Tuning a nanobody against the flagellar repressor FlbT

The starting design was a 119-residue nanobody modelled against FlbT, a repressor of flagellar biosynthesis from Alphaproteobacteria. Binding was never measured, and every structure and outcome here was computed.

FlbT sequence: MALKVELKPFERIIIGQSLITNSDTRTRLLISGEAPILREKDLLTAETANTPVKRLYLCVQMMYLENDIPKYQELYVSFVKDLLEAVPSFRKSIEDASTLILSGSLYNSLKEIQKLIRREEELLKQTV

Starting nanobody: EVQLVESGGGLVQPGGSLRLSCAASGFTFSFDFMSWVRQAPGKGLEWVATIGFSNGGTDYVDSVKGRFTISRDNAKKSLYLQMNSLRAEDTAVYYCAKPIWGKPGGEYRGQGTLVTVSS

The two are predicted to dock like this:
């Protein structure tokens, strides 16, 4: 499987344990292999994960980047519990993301949680 | 607020060694890539080395490979650069750095520590 990636000037990407910084021109890459791959635009930090769903994303992101589900599993379960108490309608999406984690498909789990972040943003806009 | 404080610079003869330290605060140190960059007198910034997360990989500019070692201690929130076999061209202000994620090309840097390699 090959991932197609386009990087803007100076944009960063994490591949495995390496940080790649693009130079001053746009670059297109085909990346194959088993290492985790995360684009700068898809990365959350502890500081930017400022909503419940973003905190869930951050947990799975760290599982993926460190290749270490057990390290973050208890925190993930805690966040899931709190989120489902607050927003029960997110259950199906969280179950889908959790199933992907259990099957080792961590990148796909991140993609599912990204969709849920957009739903969370829509919900938060309704609280005027 | 992100703070990076370098120390350990000084005057050393060619062939000597120094160990630089960087104390970090204001962010989740173990979740980030950390780098050393340097600026020789009258020159631009040059990337020296980067270390990944916890047991993350290391990478170096060619001119320091085999002589410099980057390391980190996540419990102490500290980054290190062991510099051996120092040469005159290693004379520079050395900065500890981390990316500003989401801002291509952006980075936080400390105030720097001066390393002078001279006879």
């Amino acid at each position: 499987m090959a991932l197609k990636v386009e990087l803007k000037p100076f944009e960063r990407i994490i591949i495995g344990q390496s940080l790649i910084t693009n130079s001053d021109t746009r670059t297109r890459l085909l990346i194959s292999g088993e290492a985790p791959i995360l684009r700068e635009k898809d990365l959350l930090t502890a500081e930017t994960a400022n909503t419940p769903v973003k905190r869930l994303y951050l947990c799975v992101q760290m599982m993926y980047l460190e290749n270490d589900i057990p390290k973050y599993q208890e925190l993930y379960v805690s966040f899931v519990k709190d989120l489902l108490e607050a927003v029960p309608s997110f259950r199906k999406s969280i179950e889908d993301a959790s199933t992907l984690i259990l099957s080792g498909s961590l990148y796909n789990s991140l993609k599912e949680i990204q969709k849920l972040i957009r739903r969370e943003e829509e919900l938060l806009k309704q609280t005027v | 607020e992100v703070q990076l404080v370098e120390s350990g610079g000084g005057l050393v003869q060619p062939g000597g060694s120094l160990r630089l330290s960087c104390a970090a605060s204001g962010f989740t140190f173990s979740f980030d890539f950390m780098s050393w960059v340097r600026q020789a007198p009258g020159k631009g910034l040059e990337w020296v080395a980067t270390i990944g997360f916890s047991n993350g990989g290391t990478d170096y500019v060619d001119s320091v490979k085999g002589r410099f070692t980057i390391s980190r201690d996540n419990a102490k929130k500290s980054l290190y650069l062991q510099m051996n076999s120092l040469r005159a061209e290693d004379t520079a202000v050395y900065y500890c750095a981390k990316p500003i994620w989401g801002k291509p090309g952006g980075e936080y840097r400390g105030q720097g520590t001066l390393v002078t390699v001279s006879s």

Residues are numbered sequentially along each chain, without an antibody numbering scheme. In the nanobody's CDR1 loop, Thr28 touched FlbT's Ala46, Phe31 lay against its helical Met62 and Tyr72, and Phe33 covered its Ile14, Gln17, Ser18 and Leu19. Phe53 in CDR2 met target Leu65.

In CDR3, Trp101 nestled among target Arg12, Ile14, Leu19, Glu40, Leu43 and Thr45. Pro99 rested on target Arg12, and Pro104 on target Phe10 and Glu11. The backbone of this loop hydrogen-bonded to FlbT's Phe10, Arg12 and Glu40. Each substitution below was made in the working design, meaning the best nanobody up to that point.

1. With p.Gly56Tyr in CDR2, predicted affinity stayed about the same. The glycine had no steady partner, whereas the tyrosine lay against target Ile14, Gln17 and Leu65 and hydrogen-bonded to the target backbone at Gly16 and Leu65. Nanobody Thr28 and Ser54 also gained contacts, but Phe33 and Trp101 lost some of theirs. The gains and losses may have cancelled, and the substitution was not kept.

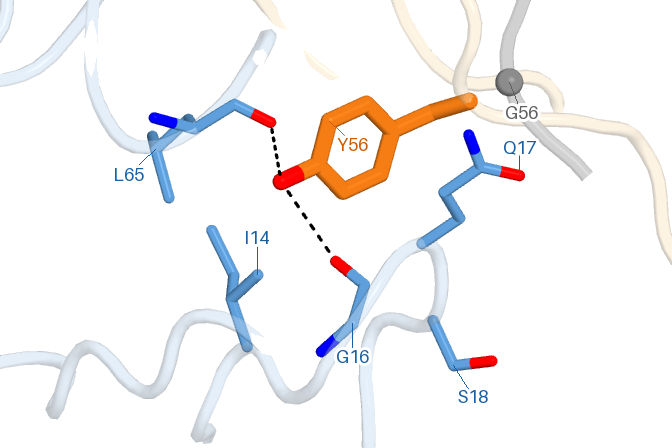
The p.Gly56Tyr site, with the old residue in gray, the new one in orange, and target Ile14, Gly16, Gln17, Ser18 and Leu65 in blue. In every panel, a dashed line is a polar contact in that particular model; the discussion ignores those that don't recur across predictions.

2. The CDR1 substitution p.Phe33Met was predicted to weaken binding greatly. The phenylalanine ring had covered target Ile14, Gln17, Ser18 and Leu19, and with methionine the nanobody could not be placed reliably. A flexible chain may be a poor replacement for a flat ring on this patch, even though both are hydrophobic.

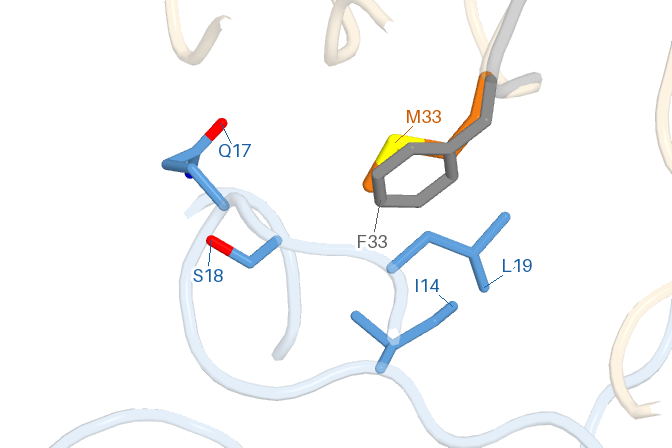
The p.Phe33Met mutant laid onto the earlier pose, beside target Ile14, Gln17, Ser18 and Leu19.

3. Predicted affinity decreased sharply with p.Gly57Arg in CDR2. The glycine had only grazed target Gln17, and the mutant had no convincing binding mode. There may have been too little room for a long, charged side chain, or the loop may have needed glycine's backbone freedom.

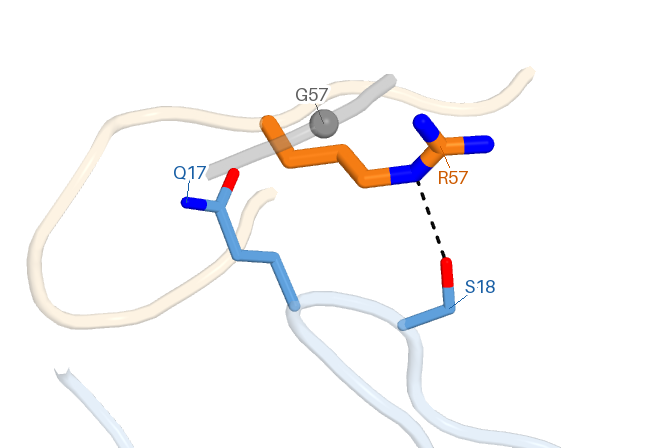
The p.Gly57Arg site with target Gln17 and Ser18.

4. In CDR3, p.Trp101Phe was predicted to destabilize the complex severely. Tryptophan had reached from target Arg12, Ile14 and Leu19 across to Glu40, Leu43 and Thr45, and without it the nanobody's position became uncertain. The smaller ring, although still aromatic, probably could not span that site.

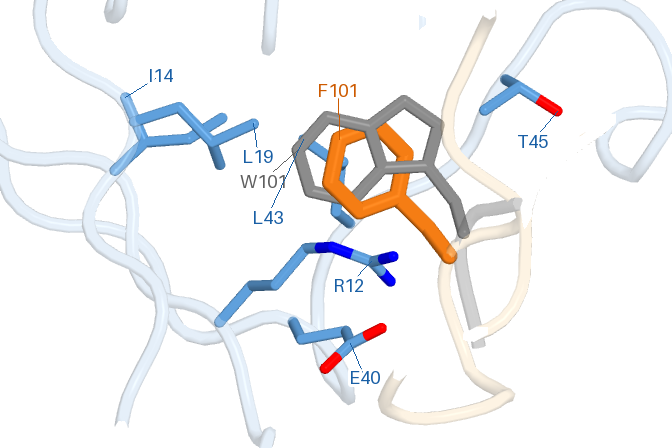
The p.Trp101Phe site among target Arg12, Ile14, Leu19, Glu40, Leu43 and Thr45.

5. The CDR1 substitution p.Phe31Met was expected to enhance affinity greatly. Phenylalanine had touched target Met62 and Tyr72, while methionine kept only Met62. Elsewhere, hydrogen bonds appeared from nanobody Thr28 to target Glu47 and from nanobody Asp59 to target Ser18. A slimmer, more pliable side chain may have let the nanobody settle better against FlbT. This mutant became the working design.

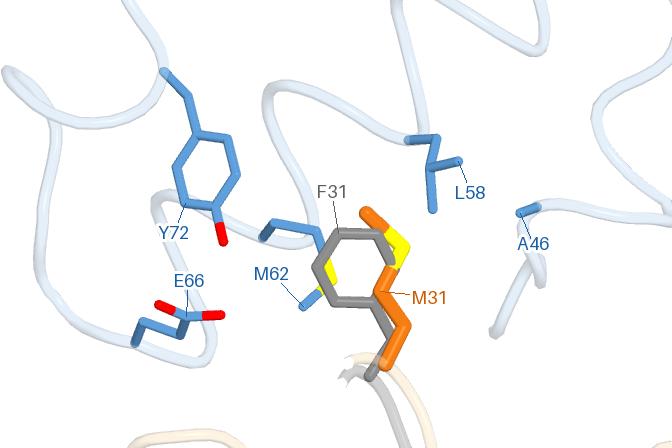
The p.Phe31Met site with target Ala46, Leu58, Met62, Glu66 and Tyr72.

6. Removing a CDR2 side chain with p.Ser54Gly was predicted to weaken binding substantially. In the working design, the serine hydrogen-bonded to target Glu66. Glycine made no lasting contact, and the bond from nanobody Asp59 to target Ser18 also disappeared. A small hydrogen-bond donor appeared well suited to this acidic neighbour.

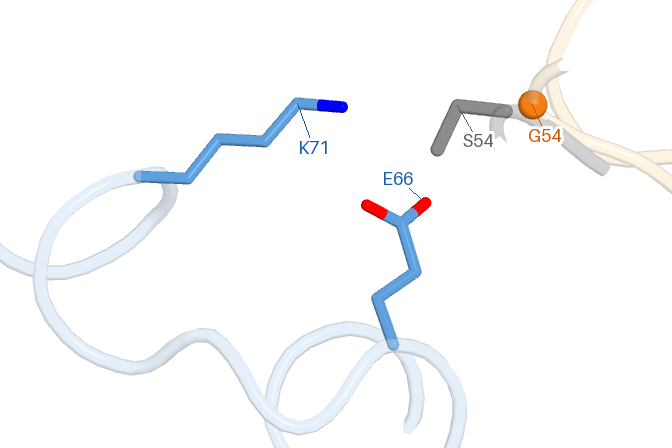
The p.Ser54Gly site with target Glu66 and Lys71.

7. For p.Phe33Leu, predicted affinity decreased steeply. The ring had rested on target Ile14, Ser18 and Leu19, and the leucine mutant gave no trustworthy arrangement of the two proteins. As with methionine, hydrophobicity alone seemed insufficient on these strand residues.

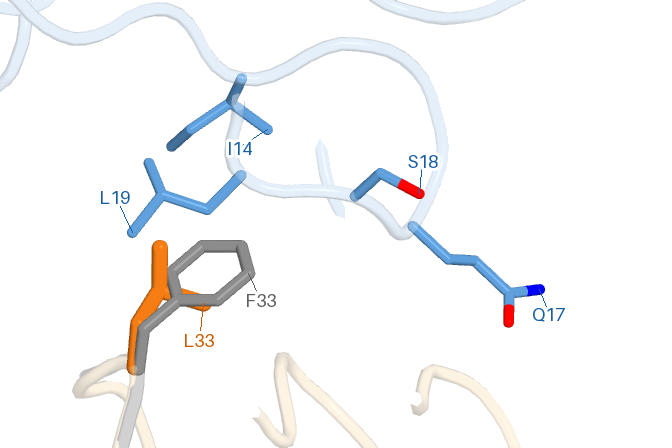
The p.Phe33Leu mutant laid onto the earlier pose, beside target Ile14, Gln17, Ser18 and Leu19.

8. In CDR2, p.Asn55Ile was expected to reduce affinity greatly. Asparagine had only brushed target Gln17, isoleucine found no steady partner, and nanobody Asp59 lost its bond to target Ser18. The direct contacts did not explain so large an effect. Asparagine often supports tight turns, so the shape of the loop may have suffered.

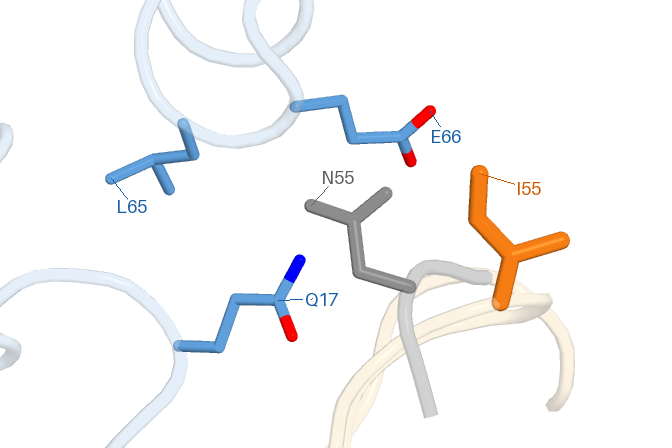
The p.Asn55Ile site with target Gln17, Leu65 and Glu66.

9. The substitution p.Met31Ile was predicted to destabilize the complex badly. Methionine had leaned on target Met62, whereas the isoleucine mutant could not be positioned with confidence. Isoleucine is shorter and branches next to the backbone, which may have kept it from reaching the helix in the same way.

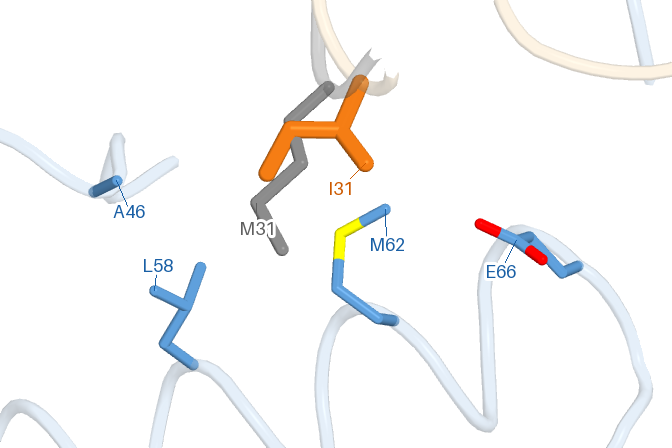
The p.Met31Ile mutant laid onto the earlier pose, near target Ala46, Leu58, Met62 and Glu66.

10. A large decrease in predicted affinity followed p.Pro104Gly in CDR3. Proline had sat against target Phe10 and Glu11, and no dependable pose emerged for the mutant. Glycine removed the ring that made those contacts and probably loosened a loop whose backbone bonded to FlbT.

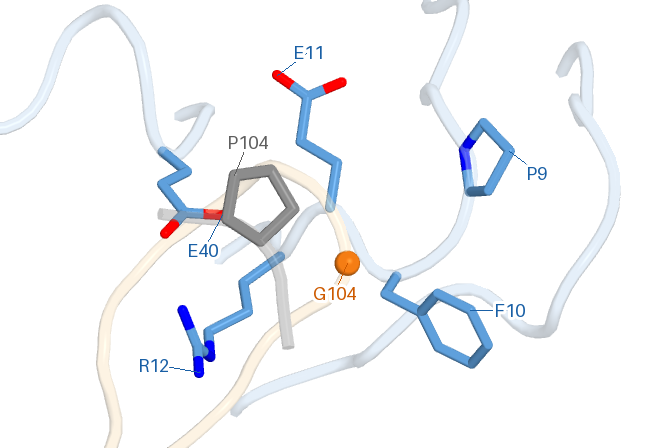
The p.Pro104Gly mutant laid onto the earlier pose, with target Pro9, Phe10, Glu11, Arg12 and Glu40.

11. Further along CDR3, p.Gly106Ile was predicted to weaken binding drastically. The glycine backbone had hydrogen-bonded to target Arg12, and with isoleucine the binding mode was unresolved. A bulky, branched residue may have disfavored the backbone shape needed for that bond.

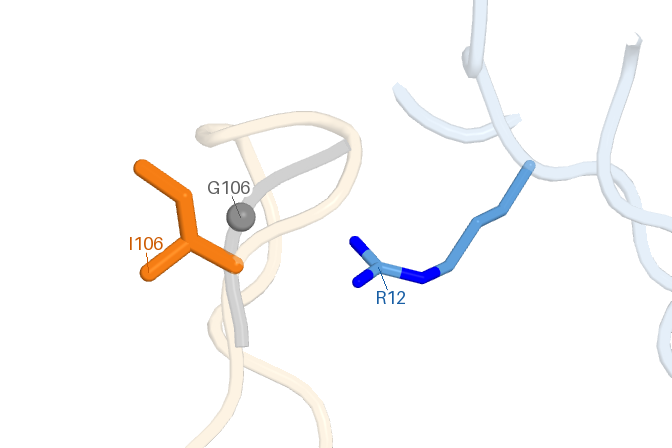
The p.Gly106Ile site with target Arg12.

12. With p.Asn55Ser, predicted affinity decreased by a wide margin. The faint contact with target Gln17 gave way to no stable one, and the bond between nanobody Asp59 and target Ser18 was lost. Since polar serine and hydrophobic isoleucine both fared poorly, the loop may have depended on asparagine's particular geometry.

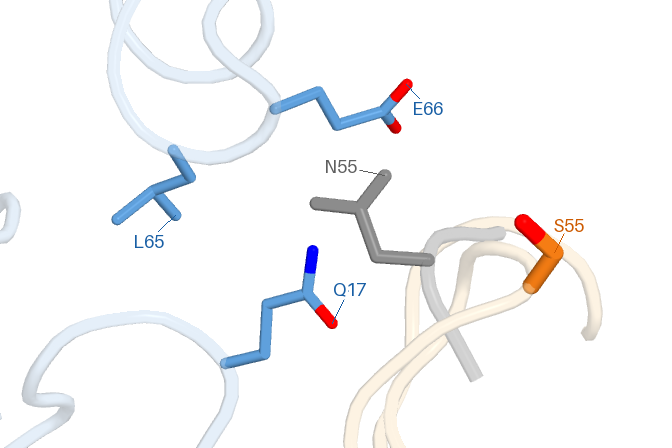
The p.Asn55Ser site with target Gln17, Leu65 and Glu66.

13. The substitution p.Gly57His was expected to reduce affinity sharply. Histidine pressed against target Gln17 and hydrogen-bonded to it, where glycine had hardly made contact, but nanobody Asp59 lost its bond to target Ser18. Together with the arginine mutant, this suggested that a large side chain here disturbed CDR2, even when it made contacts of its own.

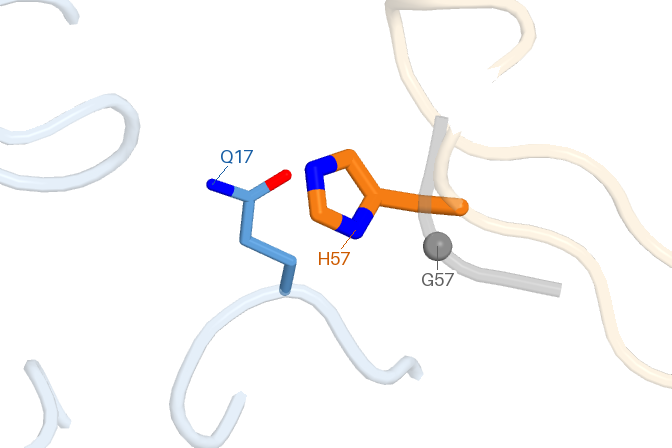
The p.Gly57His site with target Gln17.

14. Adding a positive charge with p.Ser54Arg was predicted to weaken binding. Arginine lay against target Glu66 and replaced serine's hydrogen bond with a salt bridge, but it also came close to the positive Lys71 of FlbT. The bond from nanobody Asp59 to target Ser18 vanished again. Repulsion may have offset the salt bridge, although arginine cost less than glycine had.

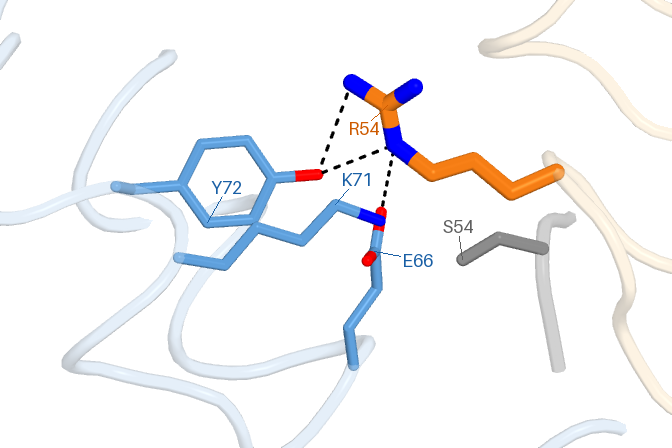
The p.Ser54Arg site with target Glu66, Lys71 and Tyr72.

15. In CDR1, p.Met31Val was predicted to destabilize the complex greatly. The nanobody adopted a different pose, in which valine touched target Val77 and Val80 in place of Met62. Like isoleucine, this short, branched residue seemed unable to support the original fit.

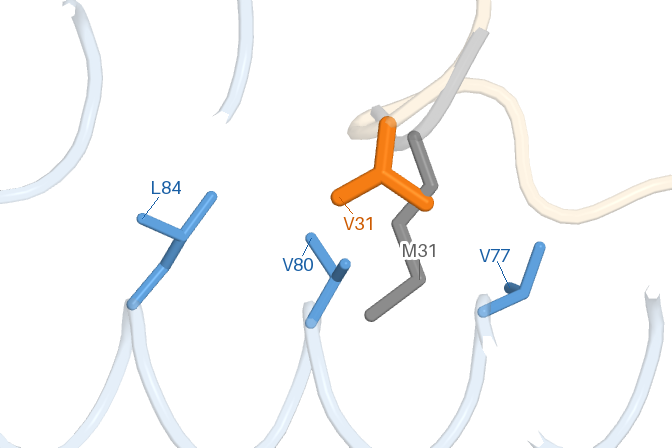
The p.Met31Val site with target Val77, Val80 and Leu84, the old nanobody laid onto the new pose.

16. Predicted affinity increased with p.Lys103Gln in CDR3. In the working design, lysine only skimmed target Arg12 and Glu40. Glutamine made a backbone hydrogen bond to that arginine, as lysine had in the starting design. Because the bond came from the backbone, the benefit was probably indirect, perhaps from removing a positive charge near the arginine. This mutant, which retained Met31, became the working design.

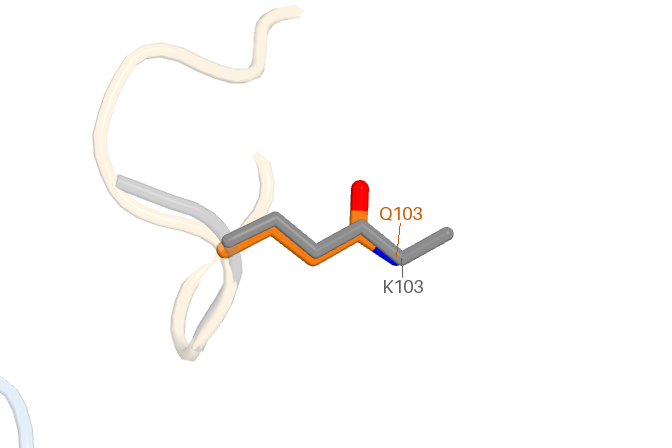
The p.Lys103Gln site, with no target residue close enough to be drawn.

17. The CDR2 substitution p.Gly52His was expected to reduce affinity severely. Glycine had lain just within reach of target Gln17, and the mutant could not be seated reliably on FlbT. A ring here may have crowded the interface or displaced the nanobody's neighbouring Phe53.

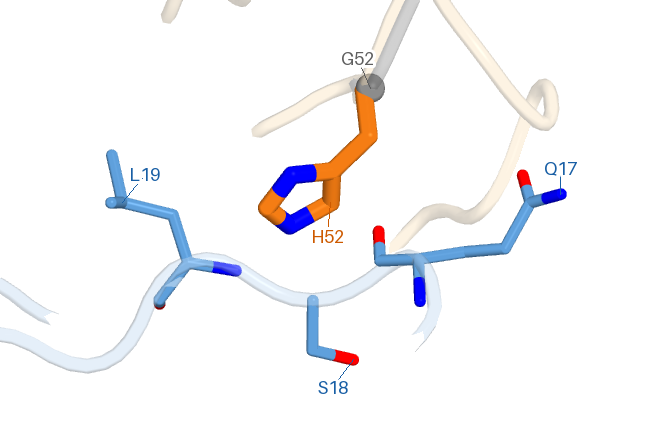
The p.Gly52His mutant laid onto the earlier pose, beside target Gln17, Ser18 and Leu19.

18. In CDR1, p.Phe33Val was predicted to weaken binding greatly. Phenylalanine had spread over target Ile14, Gln17, Ser18 and Leu19, and valine left the complex without a well-defined pose. Like methionine and leucine, it lacked the broad aromatic face that this patch appeared to prefer.

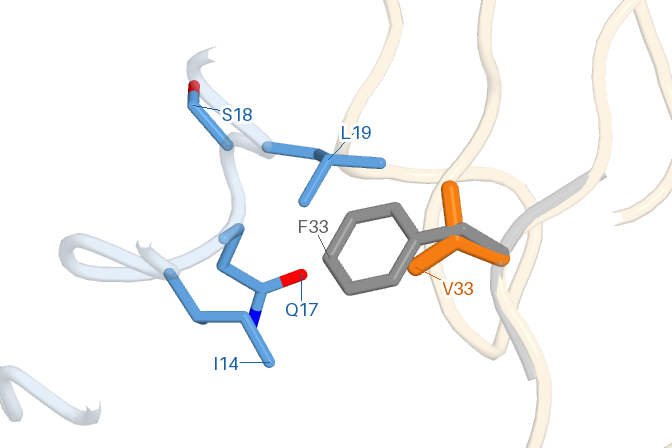
The p.Phe33Val mutant laid onto the earlier pose, beside target Ile14, Gln17, Ser18 and Leu19.

The best design overall was mutant 16, carrying p.Phe31Met and p.Lys103Gln. It was predicted to bind far more strongly than the starting design, although confidence in its modelled interface was only moderate.

Final nanobody: EVQLVESGGGLVQPGGSLRLSCAASGFTFSMDFMSWVRQAPGKGLEWVATIGFSNGGTDYVDSVKGRFTISRDNAKKSLYLQMNSLRAEDTAVYYCAKPIWGQPGGEYRGQGTLVTVSS

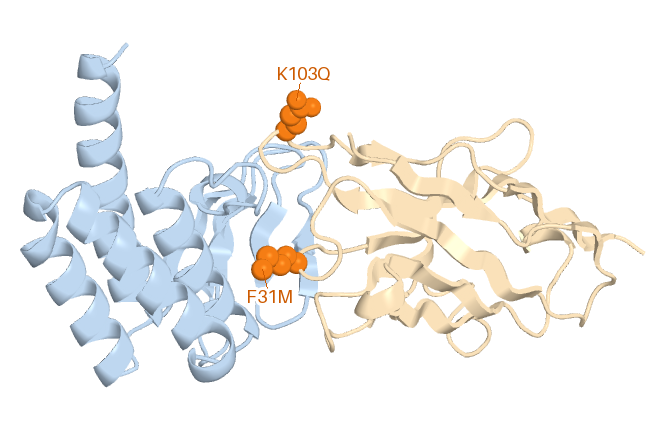
The whole final complex, with FlbT in pale blue, the nanobody in pale orange, and the side chains from p.Phe31Met and p.Lys103Gln as orange spheres.

For a binder to this face of FlbT, the predictions favored two aromatic anchors: Phe33 on the target's strand residues Ile14, Ser18 and Leu19, and Trp101 in the site around target Arg12 and Leu43. On the helical side, they preferred flexible, unbranched Met31 against target Met62. Phe53 also touched target Met62 and Leu65, and Thr28 met target Ala46 and Glu47, but neither was varied.

In CDR3, they favored Pro104 against target Phe10 and Glu11, neutral Gln103 and small Gly106, within a loop whose backbone bonded to target Phe10, Arg12 and Glu40. In CDR2, they favored glycine at 52 and 57, serine at 54 and asparagine at 55, while position 56 tolerated tyrosine. The changes to avoid, by these predictions, were shrinking either anchor, putting a branched residue at 31, adding bulk at 52, 57 or 106, loosening CDR3 at 104, and bringing positive charge near FlbT's Lys71 or, possibly, its Arg12.